A binder for this site on a DUF4440 domain-containing protein from Bacillales had to cover a chemically mixed surface. The target's acidic D42, E47 and D51 shared it with the hydrophobic I38, L43 and L48 and with small polar groups such as S34, T36 and T46. The problem was to bury nonpolar surface without leaving charges and hydroxyls short of partners.

Target sequence: MIEYEKIHLDAGNRRDKEKVLEILHPDFYEFGQSGTIITRQDLEQTELSPDNFSIRNYQVHRLSADSKLCTYQLENTSTNNLSNRSSLWVLHQNQWKLLFHQGTRAEQPADMP

Starting minibinder: LLRRLTEKELAHFRRLYEAFKSYVPSSKVPPYLLKKMDRIEETGESSKEEYNELLRYIIRELQ

Folding the sequences together gives this model.
Amino acid sequence: MIEYEKIHLDAGNRRDKEKVLEILHPDFYEFGQSGTIITRQDLEQTELSPDNFSIRNYQVHRLSADSKLCTYQLENTSTNNLSNRSSLWVLHQNQWKLLFHQGTRAEQPADMP
Amino acid sequence: LLRRLTEKELAHFRRLYEAFKSYVPSSKVPPYLLKKMDRIEETGESSKEEYNELLRYIIRELQ
Repeated sequence: MIEYEKIHLDAGNRRDKEKVLEILHPDFYEFGQSGTIITRQDLEQTELSPDNFSIRNYQVHRLSADSKLCTYQLENTSTNNLSNRSSLWVLHQNQWKLLFHQGTRAEQPADMP
Repeated sequence: LLRRLTEKELAHFRRLYEAFKSYVPSSKVPPYLLKKMDRIEETGESSKEEYNELLRYIIRELQ
């Protein structure tokens, strides 16, 4: 699953977002770390920033044959932002699609002063 | 270059910019970007390039 997660975090894919949109479920939405609800339609209308991301502590929880909950810590090394992330992946038309994503800003001293 | 945004484009910009203002302290935003964002919110006019640049900046902070 981590290779699918990297698709929407890749700076090249974020610069030209076709591959990012391809891995999103038609009903995709996310709770951004700001608390803002961001939909697939919002991403279709918005250019993405091509930042450098580092994934840590990636965990995969198999919920069924067709669904997985993935959790990880995400560092944006371009901005020094840290967040906790969850991704709900579902099998849609024989392809893994991101149905739901959530970020929560992390400001714990262990990662930053 | 400068054009009137569609109703959909302006509603999209205003929604995300309002969330951005609530989340990001204005002191952390370059003043020239705040001026552009405020002008778009007020006038409903922008270039395609300016609109995309500012939304890219805004969404970066919100996601």

The starting design met the target with helices 1 and 3 and its terminal Q63. All structures and all gains or losses in binding were computed, and none was checked by experiment. Each round made replacements in the binder and was compared with the working design, the best one up to that point.

Round 1 tried L62D, near the end of helix 3, and predicted binding was far weaker. The leucine had rested against target S34 while its backbone hydrogen-bonded to target Q33 and S34. With aspartate, the complex could not be modelled reliably, so the cost of burying a charge there was only a possible explanation.

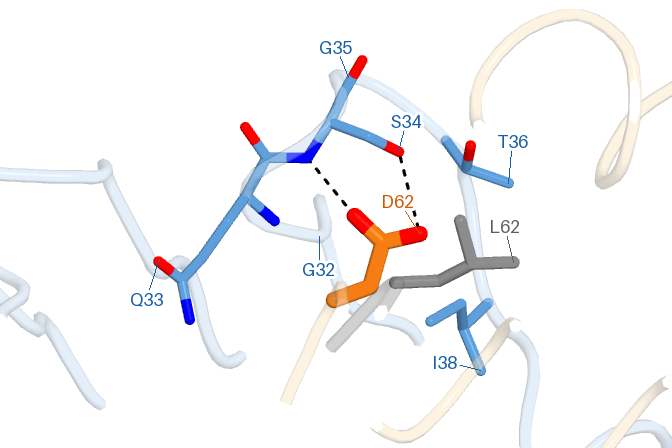
L62D beside target Q33, S34, T36 and I38, with the old side chain gray, the new one orange and the target's residues blue. Throughout, dashed lines are the polar contacts of just the one model drawn; the text goes by what most predictions agree on, which may be fewer bonds.

In round 2, D38N left predicted binding essentially unchanged and was not kept. Neither side chain at this helix 2 position made a lasting contact with the target, which probably explained why losing the charge mattered so little.

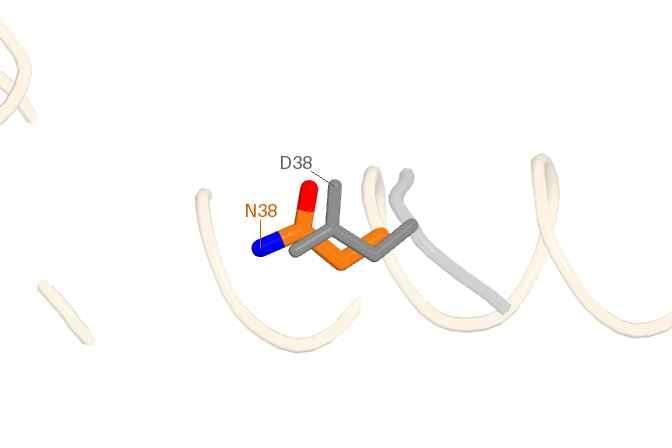
D38N, with no target residue close enough to be drawn.

Round 3 combined K8M with R56E, and the pair was inferior by the score. Position 8, in helix 1, only grazed the target either way. In helix 3, glutamate kept the arginine's packing on target E47, L48 and S49 and added a hydrogen bond to S49, but binder H12 and R60 each lost a hydrogen bond. A negative charge near target E47 was a plausible cause, although the two replacements were not separated.

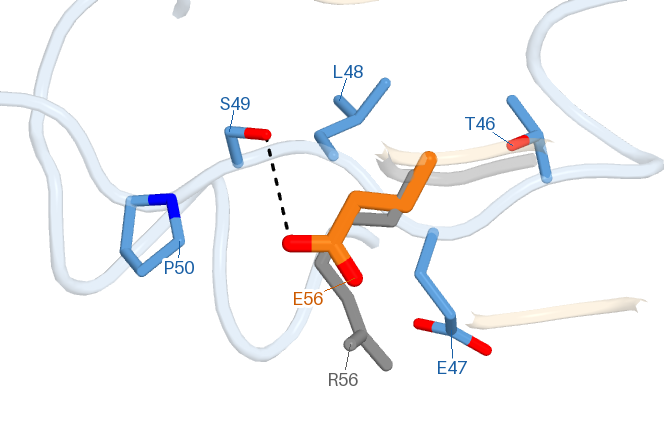
R56E with target T46, E47, L48 and S49.

L55N, in round 4, was computed to be about neutral and was set aside. Both side chains at this helix 3 position merely brushed target Q45 and T46. Binder R60 lost its hydrogen bond to target S49 and its packing on T79, a reminder that contacts can vanish from a model without shifting the outcome.

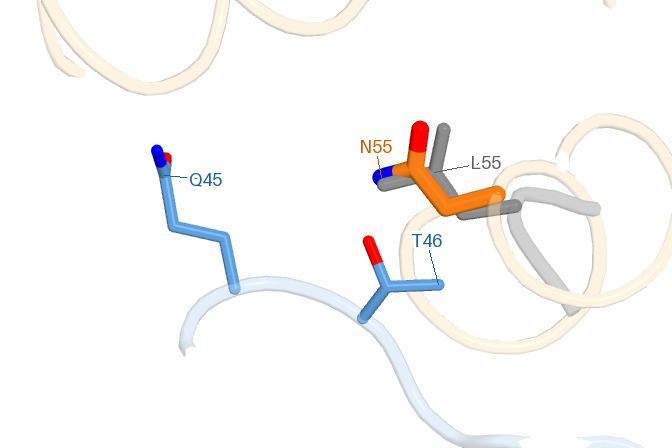
L55N with target Q45 and T46.

Round 5 introduced L62N, which was predicted to destabilize the complex greatly. Asparagine preserved the backbone pairing with target Q33 and S34, hydrogen-bonded to S34 and packed on S34 and T36. The contacts thus did not explain the loss, though a polar amide may have been costlier to bury than leucine.

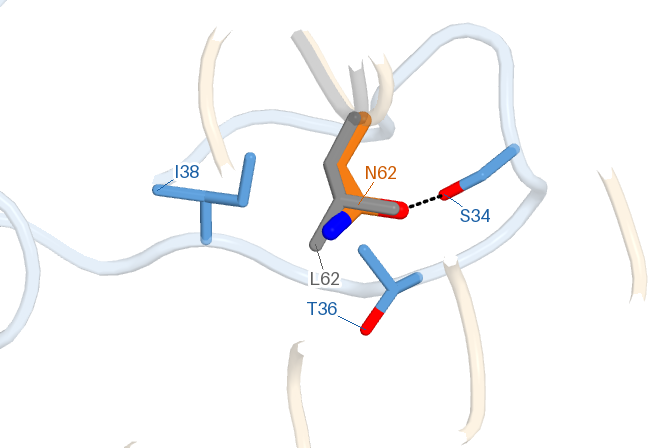
L62N with target S34, T36 and I38.

With R56N in round 6, predicted binding fell sharply. Arginine had lain along target E47, L48 and S49, whereas asparagine packed only on S49 and hydrogen-bonded to the backbone of L48. That bond apparently could not replace a long, positively charged side chain beside an acidic loop.

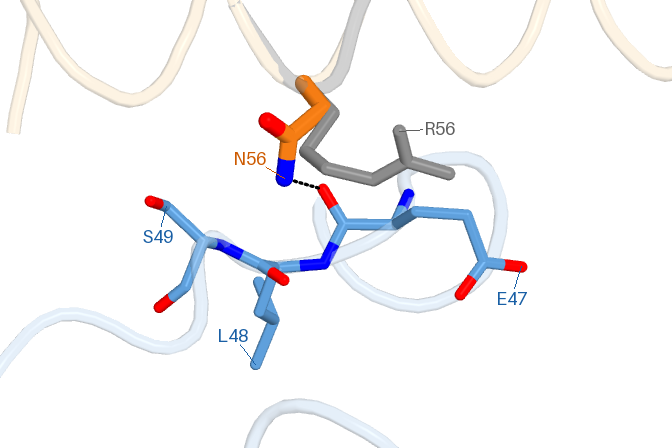
R56N with target E47, L48 and S49.

Round 7 paired L55R with E61D, both in helix 3, and the result was far inferior by the score. L55 had only skimmed target Q45 and T46, and E61 target Q33 and S34. The variant gave no dependable model of the complex, so the loss could not be traced to either replacement.

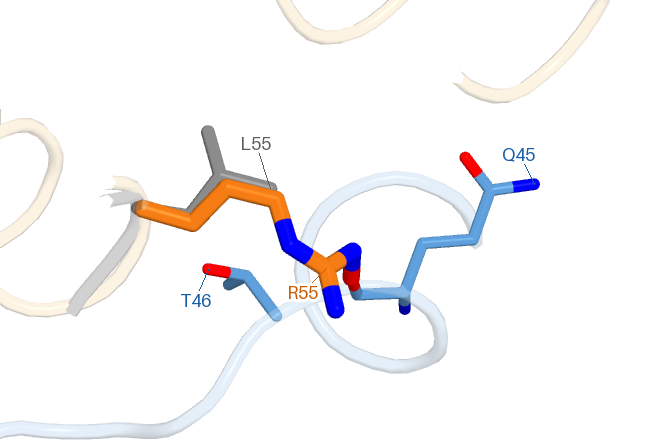
L55R with target Q45 and T46.

H12F and L62M, made together in round 8, were predicted to diminish binding. In helix 1, phenylalanine kept the histidine's packing on target D42 and Q45 but gave up its hydrogen bond to T46. Methionine retained the leucine's contacts and also reached target T36. Elsewhere, binder R15 and R60 lost hydrogen bonds and I59 came away from target I38. This round alone could not divide the responsibility.

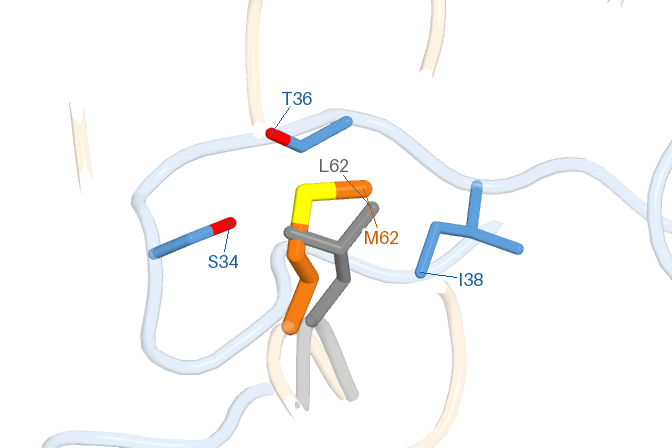
L62M with target S34, T36 and I38.

In round 9, N52E was computed to be unfavorable. This helix 3 position still packed on target E47, but now set one carboxylate close to another. Repulsion was the likely cause, and the interface also rearranged: binder H12 and I59 lost contacts with target T46, while L55 gained one.

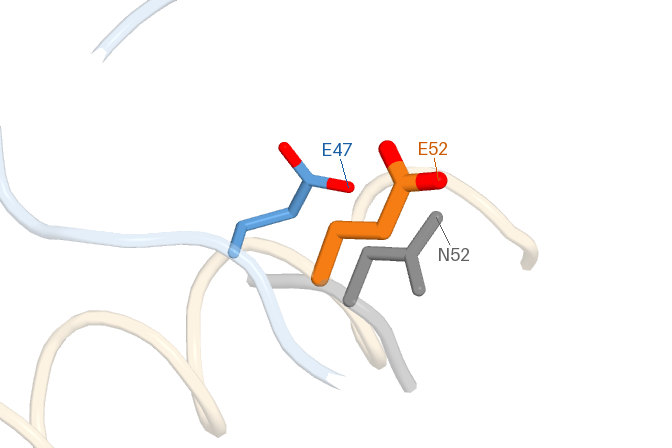
N52E with target E47.

Round 10 tested L16F in helix 1, and it was predicted to boost binding. Leucine had scarcely reached target T36 and T46, whereas the larger ring packed on T36, I38 and D42. Filling that space seemed to outweigh the loss of packing by binder A19 and I59 and of the R60 hydrogen bond to target S49. F16 entered the working design.

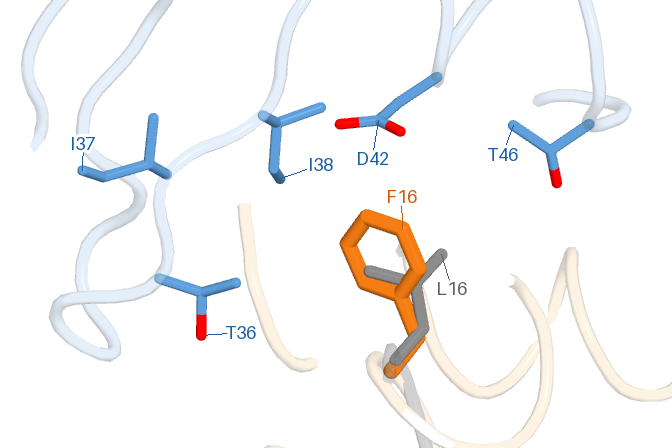
L16F with target T36, I38, D42 and T46.

Round 11 made H12F by itself, and predicted binding was stronger, so F12 joined F16. Histidine in this design already lacked its hydrogen bond to target T46, and both rings packed on D42 and Q45. The contacts offered no clear reason for the gain, and binder F16 even lost touch with target I38; a less polar ring may simply have been easier to bury. The loss in round 8 might therefore have come from L62M, or H12F might have needed F16 beside it.

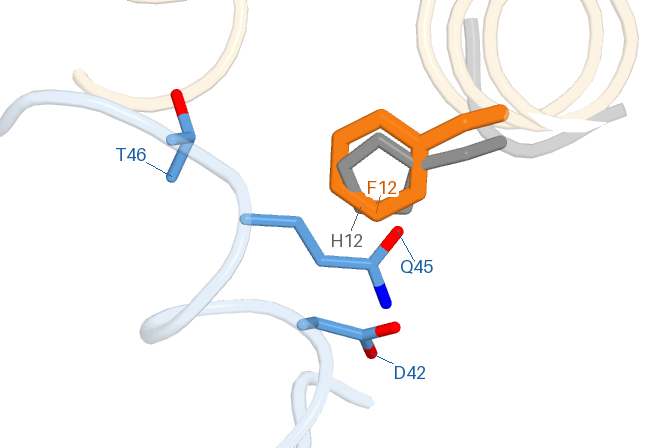
H12F with target D42, Q45 and T46.

L62A, in round 12, was computed to be highly unfavorable. The backbone hydrogen bonds to target Q33 and S34 survived, but the methyl group lost the leucine's packing on S34 and T36. Backbone pairing alone appeared insufficient at this position.

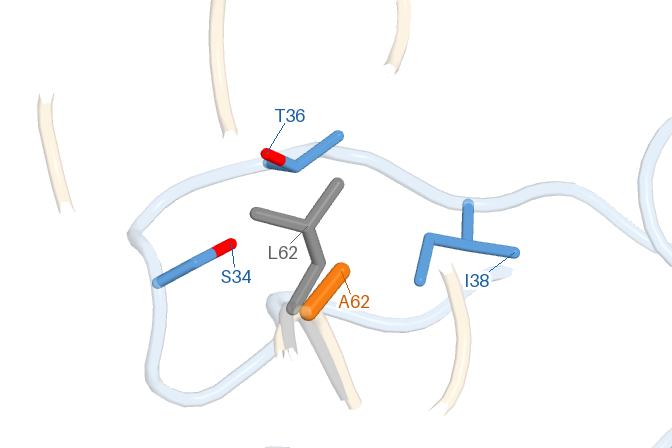
L62A with target S34, T36 and I38.

Round 13 brought F16P, which was predicted to destabilize the complex. The ring's packing on target T36 and D42 disappeared, and proline made no persistent contact in its place. Lacking a backbone NH, proline may also have disturbed helix 1.

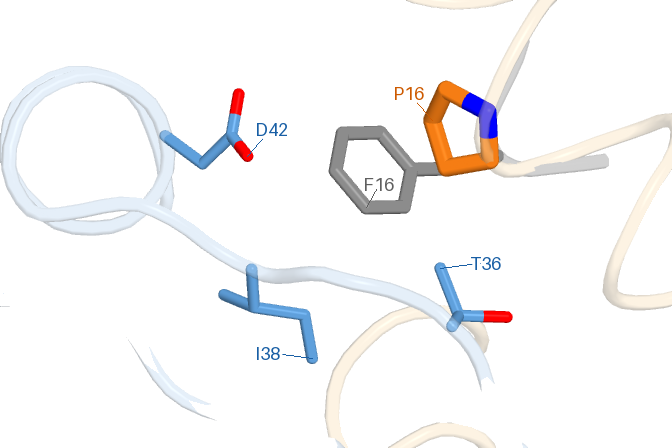
F16P with target T36, I38 and D42.

Round 14 repeated L62N, now alongside F12 and F16, and predicted binding was again much weaker. Asparagine held the backbone pairing and its contacts with target S34, but lacked the leucine's packing on T36. Since it had fared as poorly in round 5 while touching T36, polarity was the more consistent explanation.

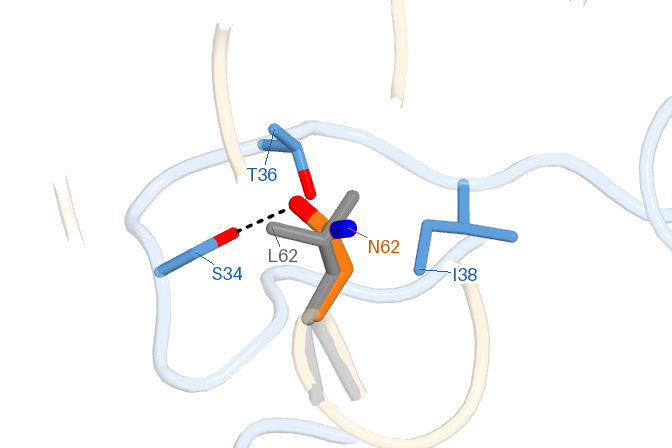
L62N with target S34, T36 and I38.

Round 15 combined I59F and E61V in helix 3, and the pair was superior by the score. Isoleucine had by then only grazed target T46, whereas phenylalanine packed on I38, L43 and T46. Valine, like the glutamate before it, stayed at the fringe near target Q33. Binder R56 and R60 lost some packing around target S49 and D51. Covering the hydrophobic patch was a plausible source of the gain, but neither replacement was tested alone. Both were carried forward.

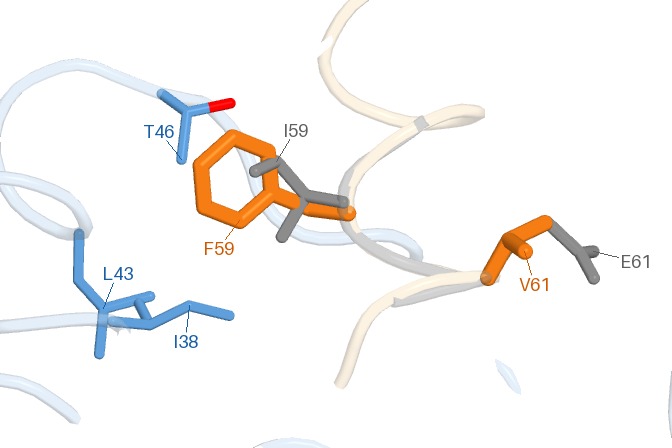
I59F and E61V with target I38, L43 and T46.

In round 16, L2R made no appreciable difference to predicted binding and was not adopted. Neither leucine nor arginine in this N-terminal loop engaged the target steadily, so the added charge had no evident partner there.

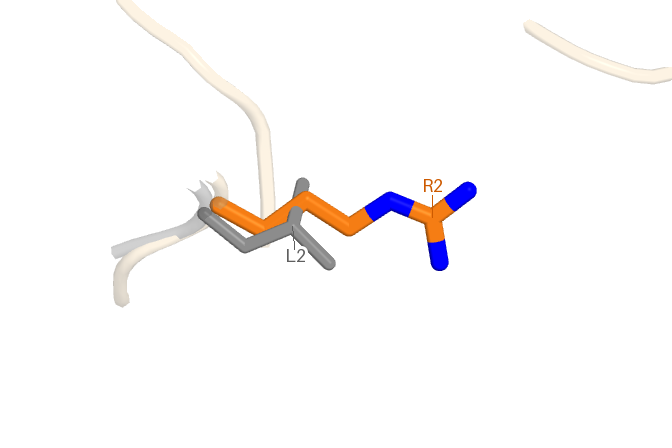
L2R, with no target residue near enough to be drawn.

The best design overall carried H12F, L16F, I59F and E61V. Its predicted binding was far stronger than that of the start, and its interface was modelled with confidence.

Final design: LLRRLTEKELAFFRRFYEAFKSYVPSSKVPPYLLKKMDRIEETGESSKEEYNELLRYIFRVLQ

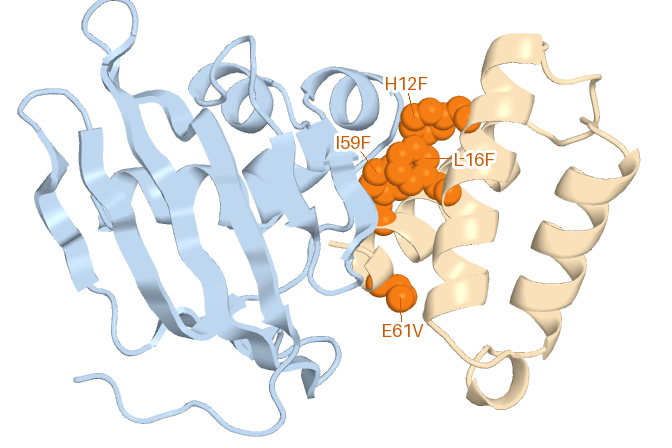
The whole final complex, with the target pale blue, the binder pale orange and the side chains that differ from the start as orange spheres.

For this target, the predictions favored aromatic rings at three binder positions: F12 against target D42, Q45 and T46, F16 against T36 and D42, and F59 against I38, L43 and T46, the last supported only together with V61. At binder position 62 they favored leucine, apparently for a sizeable nonpolar side chain to accompany the backbone bonds to target Q33 and S34. Facing target E47, they favored a neutral N52 and a long, positive R56, which in the final model made a hydrogen bond and a salt bridge to it, respectively.

Other binder residues supported the modelled interface but were never varied. R15 and R60 formed salt bridges with target D42 and D51, Y23 packed on target S34, and Q63 hydrogen-bonded to target R14, E30, Q33 and R85.

The predictions argued against acidic side chains near target E47, a short side chain at binder position 56, proline at 16, and small, polar or charged residues at 62. The replacements tried at binder positions 2 and 38, away from the interface, offered no predicted gain.